# Mutating a minibinder against a glycosyl transferase family 1 domain-containing protein from Chloroflexota

Target sequence: MGQFDGMLAYSQRGAEQYRLLGFPPKRVFVALNAAASRPAGPLPQRAEGVAGRPVVLFVGRLQARKRVDYLLRACAMLPPDIQPRLWIVGDGPERAELQAMAQQVYPAAEFIGARHGADLLPYFTGADLFVLPGTGGLAVQEAMAQGLPVIVAEGDGTQEDLVRPENGWRVPPGELDALVVTLQSALNDAPRLRRMGVESHRIVRDEANIESMVQVFIRALNAITASLRTA

Starting binder sequence: SFDEDLDDVAKFTANLVLFVIAQIRANPGKRDRYVALLQELVDSQEDILIEKLPKFVKAVRKALDSGDFDSFNPDDFDFD

Predicted complex (target, then binder):
């Protein structure tokens, strides 16, 4: 993209950096980087409590950077009475190695295989918590759209706008003990998980969806074009 | 230059149009919403698209009029 009279940021952190460089606030537009559409229907209904074992969900390509190995080990380190059902949806180069590891450390893990589009929906609606312990997953926003609280690894700062104390947790990358503590905290309070899932859904519905992102871009393009034509 | 800045704006806009078309194709259950979004985007930016990318906007309008986005080939358009 060439130089424009307005500035477009993909996070509040990026927008603040522009303001610190002296750009006027009315010329800084913030568009959250979005990978999910705005939810059209009501929030998926879930029981207020969790009957039986809670379900932890991961969705994504099974690559080393996703760190599903950390999720397996963290679940294995939880007290037995809160160890979740673990659904791992996806396929990829690490699948065989992860399945072998799970047989050793967390045999309750269920490797579902790849699912796409509408075939993913039962896993989102049936789960209680979404976890991406590594980087590069696109499913976080879709999980939020389906009303799931989320645990994610700290990333490039854009997750500060998506994952807030009200809807999830950001854990230091590569820190297994932090993931264990966070999972234990999350899995011990089902009513809180439900409230946090409602907030996840609201964030995508109201702020972080493809439609809202495009609308911000339209407003920015209109302002830039008008500025260029008044010369 | 002013003309080069408009070229950059047109290219960014065209890539955004292609992104919305990809959403239409990937999300049949949300098609009406993404088509409405595409219509709004194209309508709001039509003058610069006609000026800088007339062949592209004609193809997009044809897809909007027919409702056939599956035949739309983004590789026919190079914005580099």
């Amino acid at each position: 993209m060439g130089q424009f009279d307005g500035m477009l940021a993909y996070s509040q952190r990026g927008a603040e950096q522009y303001r610190l460089l002296g750009f006027p606030p009315k010329r800084v537009f913030v568009a959250l980087n979005a990978a999910a559409s705005r939810p059209a229907g009501p929030l998926p209904q879930r029981a207020e409590g969790v009957a039986g074992r809670p379900v932890v969900l991961f969705v994504g390509r099974l690559q080393a950077r996703k760190r599903v190995d950390y999720l397996l080990r963290a679940c294995a380190m939880l007290p037995p009475d809160i160890q979740p059902r673990l659904w791992i949806v996806g396929d990829g180069p690490e699948r065989a190695e992860l399945q072998a590891m799970a047989q050793q450390v967390y045999p309750a893990a269920e490797f579902i295989g790849a699912r796409h589009g509408a075939d993913l929906l039962p896993y989102f609606t049936g789960a209680d918590l979404f976890v991406l312990p590594g980087t590069g997953g696109l499913a976080v926003q879709e999980a939020m759209a389906q009303g799931l609280p989320v645990i994610v690894a700290e990333g490039d700062g854009t997750q500060e706008d998506l994952v807030r104390p009200e809807n999830g947790w950001r854990v230091p990358p590569g820190e297994l003990d932090a993931l264990v503590v966070t999972l234990q905290s999350a899995l011990n309070d089902a009513p809180r998980l439900r409230r946090m899932g409602v907030e996840s859904h609201r964030i995508v519905r109201d702020e972080a969806n493809i439609e809202s992102m495009v609308q911000v871009f339209i407003r920015a393009l209109n302002a830039i074009t008008a500025s260029l034509r008044t010369a | 230059s002013f003309d080069e800045d408009l070229d950059d704006v047109a290219k960014f806009t065209a890539n955004l149009v292609l992104f919305v078309i990809a959403q239409i194709r990937a999300n049949p259950g949300k098609r009406d919403r993404y088509v409405a979004l595409l219509q709004e985007l194209v309508d709001s930016q039509e003058d610069i698209l006609i000026e800088k990318l007339p062949k592209f906007v004609k193809a997009v309008r044809k897809a909007l009029d027919s409702g056939d986005f599956d035949s739309f080939n983004p590789d026919d358009f190079d914005f580099d």

Every structure and binding outcome described here was predicted by computation, not measured.

## Design 1: L18K

The L18K variant was predicted to bind the target about as well as the starting binder, which remained the incumbent. Position 18, in the binder's first helix, made no steady target contact as either leucine or lysine. Binder L37 picked up packing against target Q215, with no evident benefit.

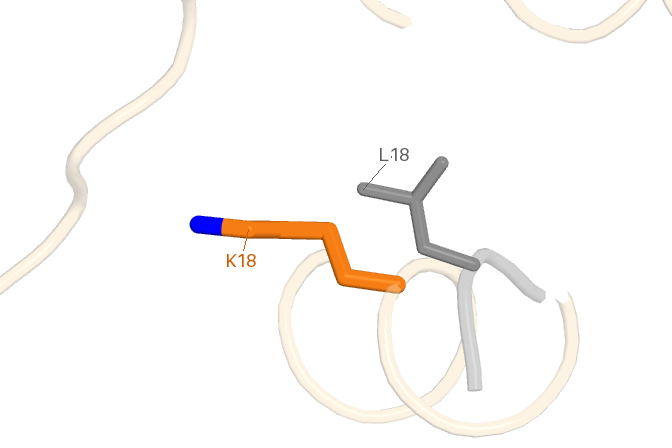
L18K, with no target residue near enough to draw; close-ups show the old side chain in gray, the new one in orange and target residues in blue. Only one of the repeated predictions is pictured each time, with dashes for its possible hydrogen bonds; the text counts only contacts that most of the models share.

## Design 2: V57D

V57D yielded a binder expected to grip the target about as firmly as the incumbent, and it was not kept. Neither side chain at this third-helix position engaged the target, which probably explains why the added charge was tolerated. Elsewhere, binder V9 lost its contact with target F4.

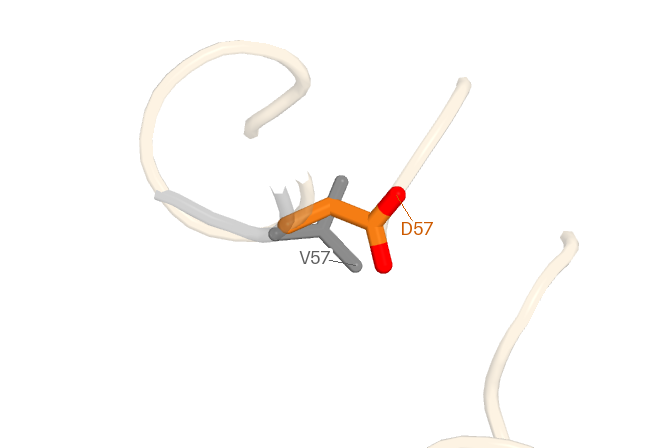
V57D, with the old binder laid onto the new pose and no target residue near enough to draw.

## Design 3: V9A

The complex bearing V9A was predicted to be far looser than the incumbent's, and the mutation was dropped. V9, in the first helix, had packed against target F4, whereas the alanine variant could not be placed reliably on the target. Removing valine's branches may have left a hydrophobic patch underfilled.

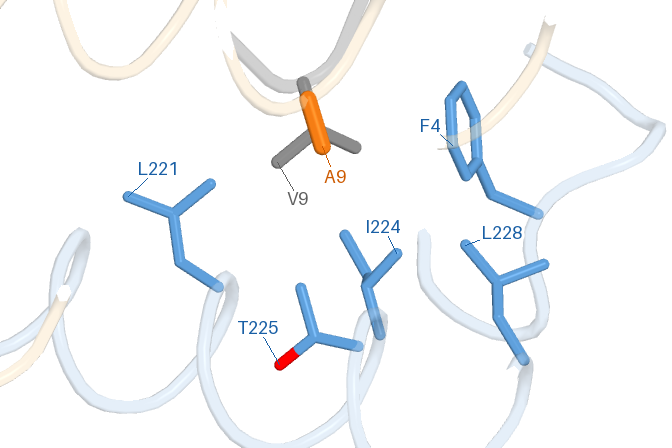
V9A beside target F4, L221, I224, T225 and L228.

## Design 4: F12Y + K30G + Y34F + L41F

The F12Y + K30G + Y34F + L41F variant was predicted to bind far worse and was discarded. Binder F12 had lain against target M1, L8, F217 and L221, and the loop residue K30 had hydrogen-bonded to target S37. In the second helix, Y34 had packed on target I210 and E211, and L41 on I218. No dependable binding mode emerged. A hydroxyl in hydrophobic surroundings, a lost hydrogen bond or added bulk could each have contributed.

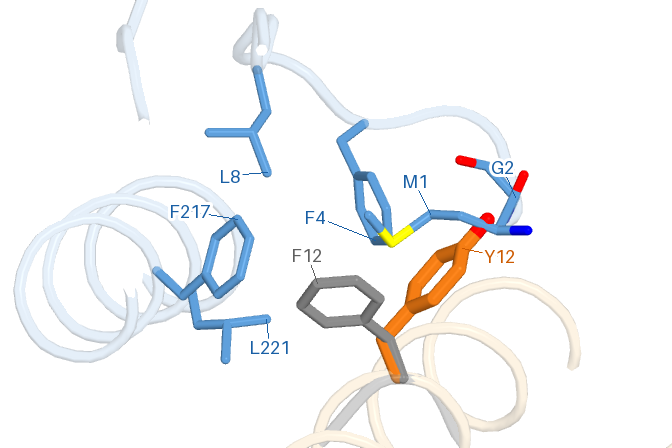
F12Y, laid onto the earlier design's pose, with target M1, G2, F4, L8, F217 and L221.

## Design 5: E40F

E40F yielded a binder expected to grip less firmly than the incumbent, which was retained. E40, in the second helix, had hydrogen-bonded to target Q215, and the variant's position on the target was uncertain. A phenyl ring cannot make that bond and may have been too bulky for the site.

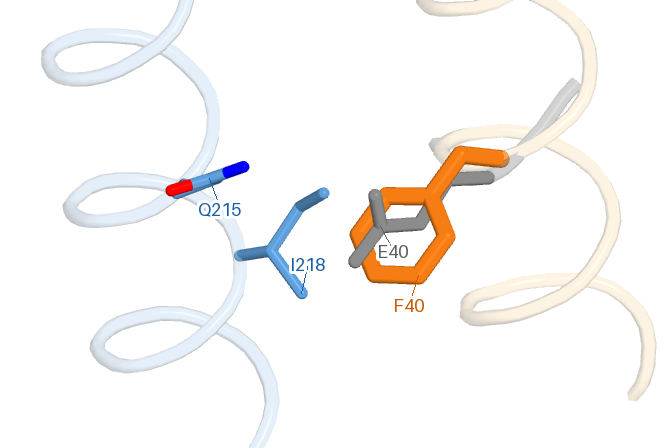
E40F beside target Q215 and I218.

## Design 6: D5W + F12L

The modelled complex bearing D5W + F12L was likely far looser than the incumbent's, and neither mutation was kept. Binder D5 had rested against target L228, and F12 against the hydrophobic patch around F217 and L221. The variant had no well-defined placement. Tryptophan may have crowded the first site, or leucine may have covered too little of the second.

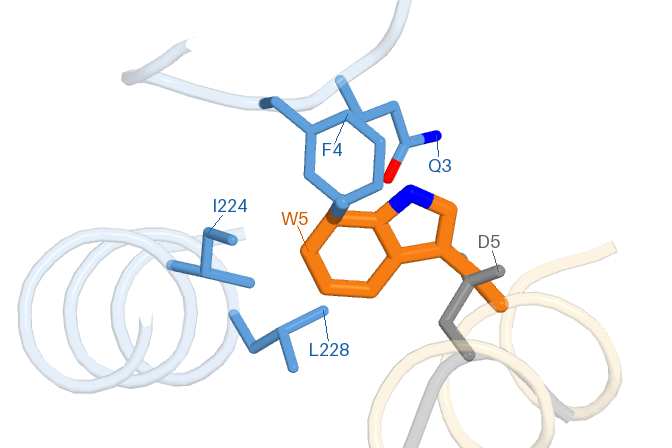
D5W beside target Q3, F4, I224 and L228.

## Design 7: F2M + T13V + L16Y + E40L

The F2M + T13V + L16Y + E40L variant was predicted to bind far worse and was set aside. Along the first helix, F2 had packed on target L228 and R229, T13 had grazed L221, and L16 had packed on F217. E40L removed the group that hydrogen-bonded to target Q215. Without a trustworthy model of the complex, that loss could not be separated from the altered packing.

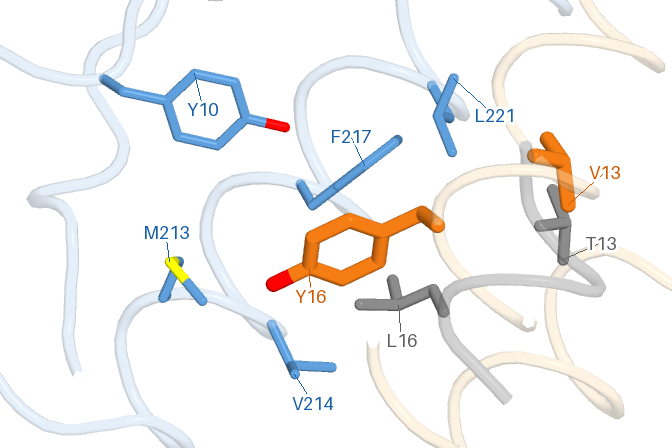
L16Y and T13V with target Y10, M213, V214, F217 and L221.

## Design 8: D5W + D8Y

D5W + D8Y yielded a binder expected to grip far less firmly, so the incumbent stood. Binder D5 had packed on target L228, while D8 had only brushed target Q3 and F4. With aromatic rings replacing these small acids, no reliable complex was found. D5W was shared with design 6, which made it a suspect, although it was never tested alone.

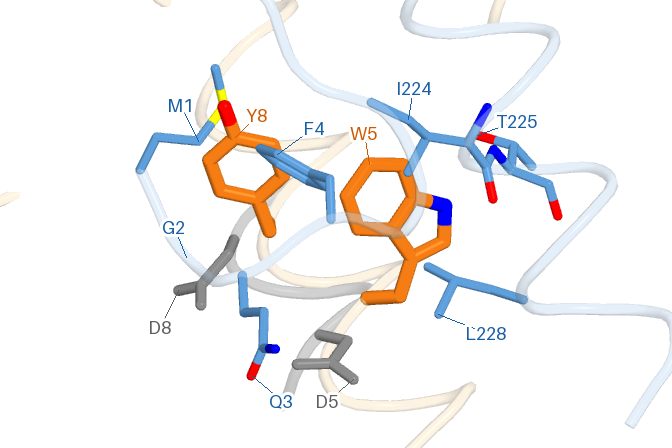
D5W and D8Y, laid onto the earlier design's pose, with target M1, G2, Q3, F4, I224, T225 and L228.

## Design 9: S44T

The complex bearing S44T was predicted to be looser than the incumbent's, and serine was retained. Both side chains at this second-helix position made only marginal contact with target I218 and N222. Binder T13 gained packing on target L221, while V9 lost target F4. These contacts did not clearly explain the result, though threonine's branching may have suited the helix less well.

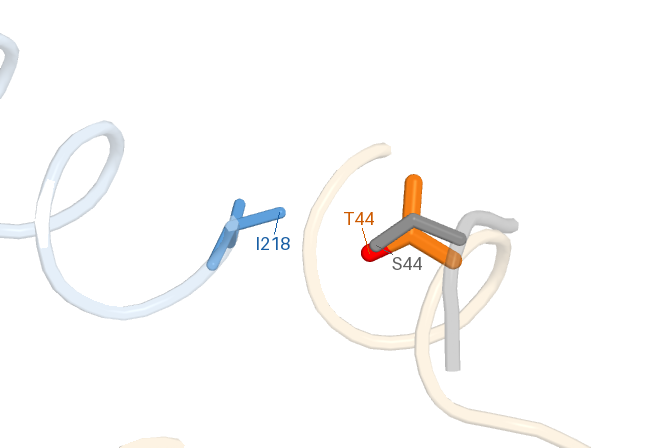
S44T beside target I218.

## Design 10: L18K + I48V

The L18K + I48V variant was predicted to bind better and became the incumbent. K18 again stayed clear of the target. In the second helix, I48 had grazed target R229, and the shorter V48 grazed T225 instead. Binder F12 gained packing on target F4, F19 on V214 and L37 on Q215, while K30 lost its hydrogen bond to S37.

Because L18K alone had been neutral, I48V was the likelier contributor, either by itself or together with the lysine. The smaller side chain may have let the helices settle more closely against the target.

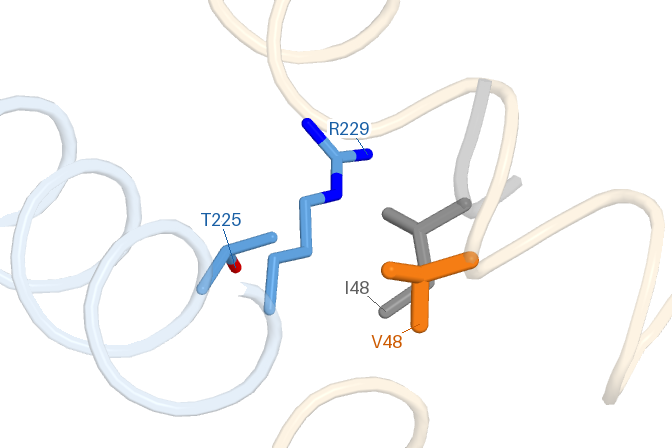
I48V beside target T225 and R229.

## Design 11: F12M + L16A + E40D + L41Q

F12M + L16A + E40D + L41Q yielded a binder expected to grip far less firmly than the new incumbent, and it was dropped. Binder F12 and L16 had both packed on target F217, and E40 and L41 on target I218. The variant could not be positioned with confidence. Each replacement was smaller, more flexible or more polar, so together they probably weakened the nonpolar packing of both helices.

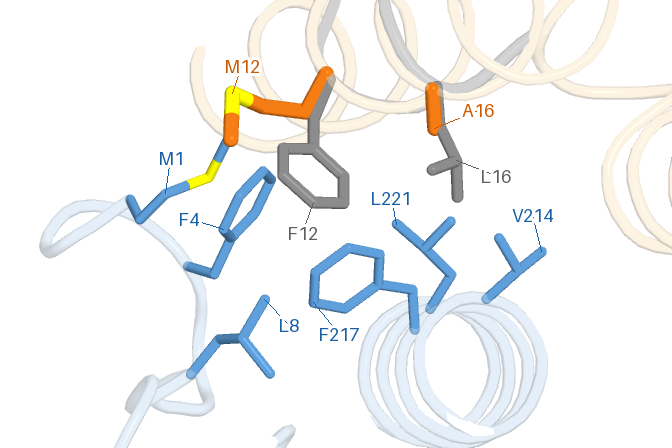
F12M and L16A, laid onto the earlier design's pose, with target M1, F4, L8, V214, F217 and L221.

## Design 12: F12N + F19H + K30E + R33V

The modelled complex bearing F12N + F19H + K30E + R33V was likely far looser, and the incumbent was unchanged. Binder F12 had covered the patch around target F217, F19 had packed on I210, M213 and V214, and K30 had touched S37. Binder R33 had formed a salt bridge with target E211 and a hydrogen bond to the R38 backbone. No convincing binding mode remained. Polar replacements for the phenylalanines were a plausible cause, but were not isolated.

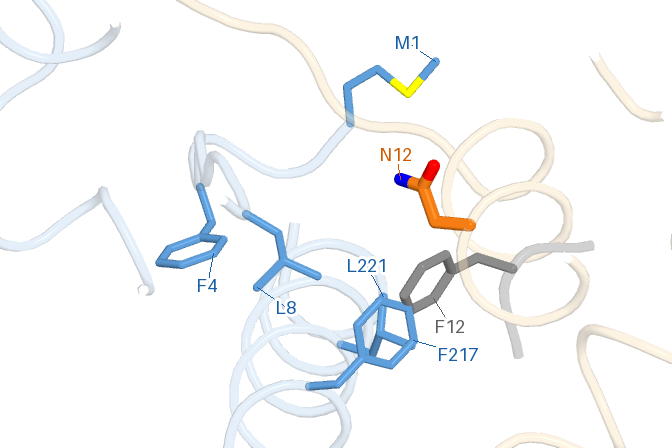
F12N beside target M1, F4, L8, F217 and L221.

## Design 13: D8P + K30E + L37M + S44M

The D8P + K30E + L37M + S44M variant was predicted to bind far worse and was not kept. In the incumbent, D8 skimmed target Q3 and F4, K30 touched S37, L37 packed on E211, V214 and Q215, and S44 hydrogen-bonded to N222. The variant's placement was unresolved. Proline may have disrupted the first helix, and methionine could not reproduce serine's hydroxyl bond.

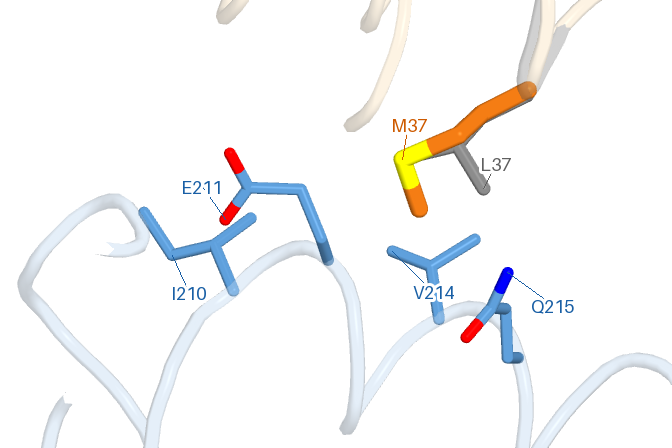
L37M, laid onto the earlier design's pose, with target I210, E211, V214 and Q215.

## Design 14: F2K + T13S + V17A + R33E

F2K + T13S + V17A + R33E yielded a binder expected to grip more firmly, and all four mutations were carried forward. K2 packed on target L228 as phenylalanine had, presumably through its aliphatic stem. Position 13 still only brushed target L221, and position 17 stayed out of contact.

R33E gave up the salt bridge with target E211 and the hydrogen bond to the R38 backbone, with no steady contact in return. However, binder K30 left target S37 and took over the bridge to E211, while binder L6 and L16 gained packing on target L228 and V214, respectively. This exchange may have offset the loss of arginine, but no single mutation could be credited.

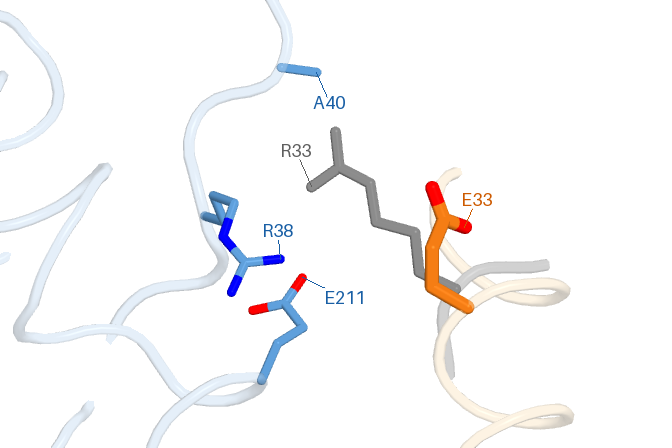
R33E beside target R38, A40 and E211.

## Design 15: L53D

The complex bearing L53D was predicted to be tighter, and this design became the incumbent. Position 53 lay in a binder loop and made no steady target contact before or after, yet the first helix changed partners. Binder F12 exchanged target L8 for V28, N15 gained target F29, and L16 moved from V214 and F217 to F29. The effect was presumably indirect, and the contacts did not show how the aspartate produced it.

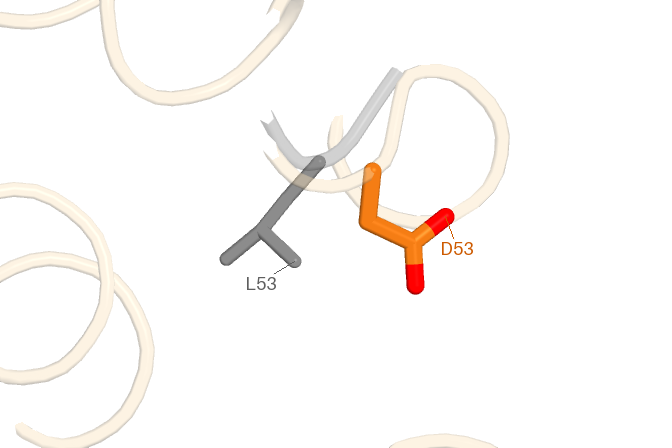
L53D, with the old binder laid onto the new pose and no target residue near enough to draw.

## Design 16: K30Y

The K30Y variant was predicted to bind far worse and was discarded. Binder K30 had formed a salt bridge with target E211 and a hydrogen bond to the R38 backbone, despite lying near that arginine's positive charge. Y30 merely packed on target S37. Binder F12 lost target V28, and N15 and L16 lost F29, while F12 and L16 returned to F4 and F217, respectively. The lysine's charge and hydrogen bonding thus appeared to help hold the binder in its new arrangement.

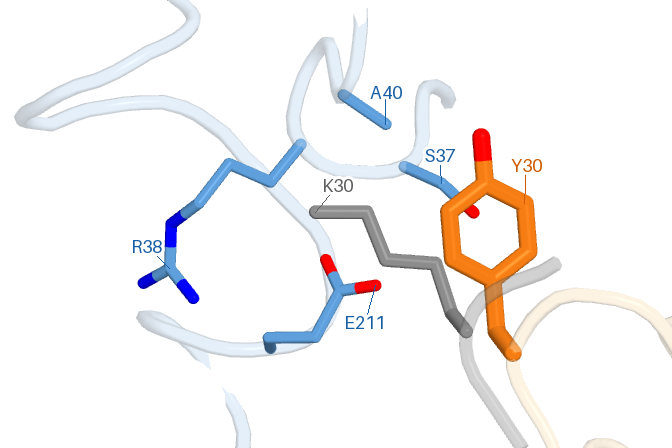
K30Y beside target S37, R38, A40 and E211.

## Design 17: F19H + N27Y + K30E + E40D

F19H + N27Y + K30E + E40D yielded a binder expected to grip far less firmly, so the incumbent stood. Binder F19 had packed among target F29, L32, I210 and V214, N27 had hydrogen-bonded to S37, K30 had paired with E211, and E40 had packed on I218. No reliable complex was obtained. Glutamate at position 30 may have repelled target E211, and histidine probably suited the hydrophobic site poorly.

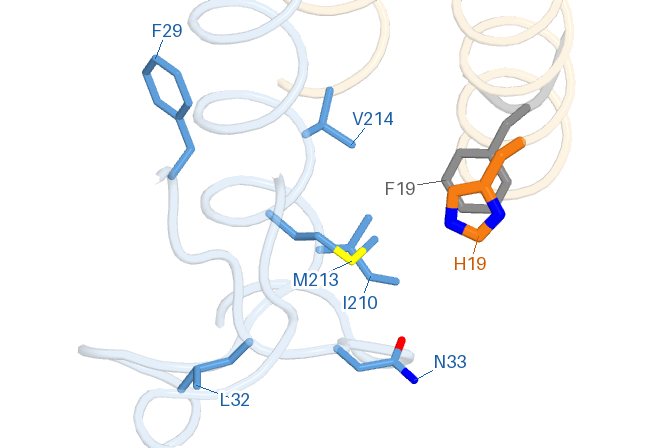
F19H with target F29, L32, N33, I210, M213 and V214.

## Design 18: L6V + F19L

The modelled complex bearing L6V + F19L was likely far looser than the incumbent's, and neither mutation was kept. Binder L6 had packed on target L228, which V6 scarcely reached. L19 only grazed target I210, M213 and V214, without the phenylalanine's packing on F29 and L32. Binder F12 lost target V28, N15 and L16 lost F29, and L16 returned to V214 and F217. Both replacements were hydrophobic, which suggested that size and shape also mattered at one or both sites.

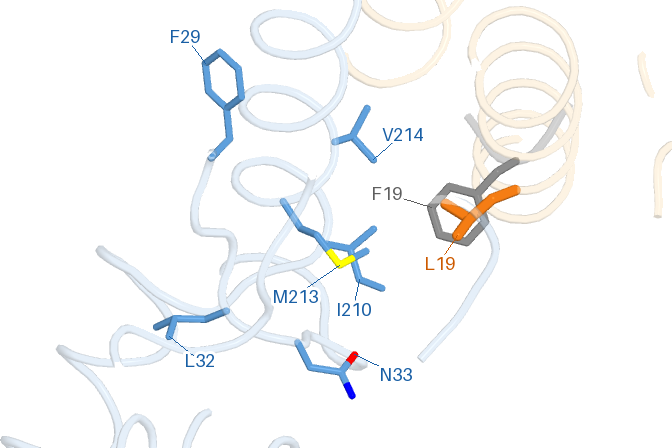
F19L with target F29, L32, N33, I210, M213 and V214.

## Resulting binder and target preferences

The best binder was design 15, carrying F2K + T13S + V17A + L18K + R33E + I48V + L53D. It was predicted to bind far better than the starting binder, with a confidently modelled interface.

Final binder sequence: SKDEDLDDVAKFSANLAKFVIAQIRANPGKRDEYVALLQELVDSQEDVLIEKDPKFVKAVRKALDSGDFDSFNPDDFDFD

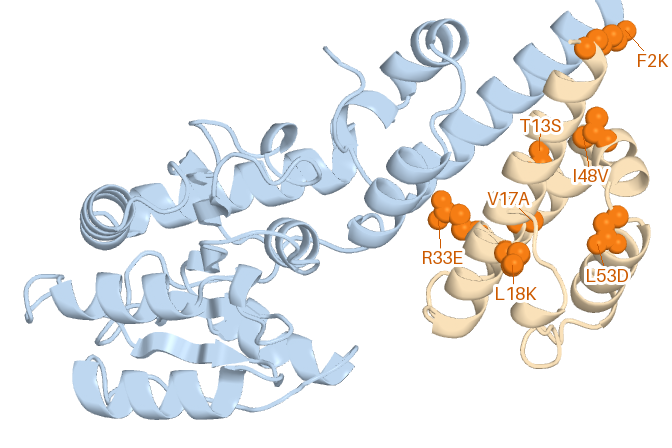
The whole final complex, with the target in pale blue, the binder in pale orange and side chains that differ from the start as orange spheres.

The predictions favored a broad hydrophobic face on the binder's first helix. F12 packed against target F23, P25, V28, F29, F217 and L221, and F19 against F29, L32, I210 and V214. Every design that replaced either ring fared far worse, though always alongside other mutations. Aliphatic binder residues completed the interface, with L6 on target L228, V9 on I224, L16 on F29, V20 and L37 on V214, and L41 on I218.

At the polar margin, the models favored lysine at binder position 30, paired with target E211 and the R38 backbone. In the final complex, binder E33 also formed a salt bridge with target R38, despite lying near E211. Binder N27 and Y34 hydrogen-bonded to target S37, Y34 also to E211, and S44 and Q45 to N222. Serine was preferred to threonine at position 44, and glutamate to phenylalanine at position 40.

The predictions argued against shrinking V9 or removing the positive charge of K30 and, less conclusively, against smaller or more polar residues at positions 12 and 19 and tryptophan at position 5. They favored keeping these anchors while varying peripheral positions such as 48 and 53, where mutations accompanied gains in packing elsewhere.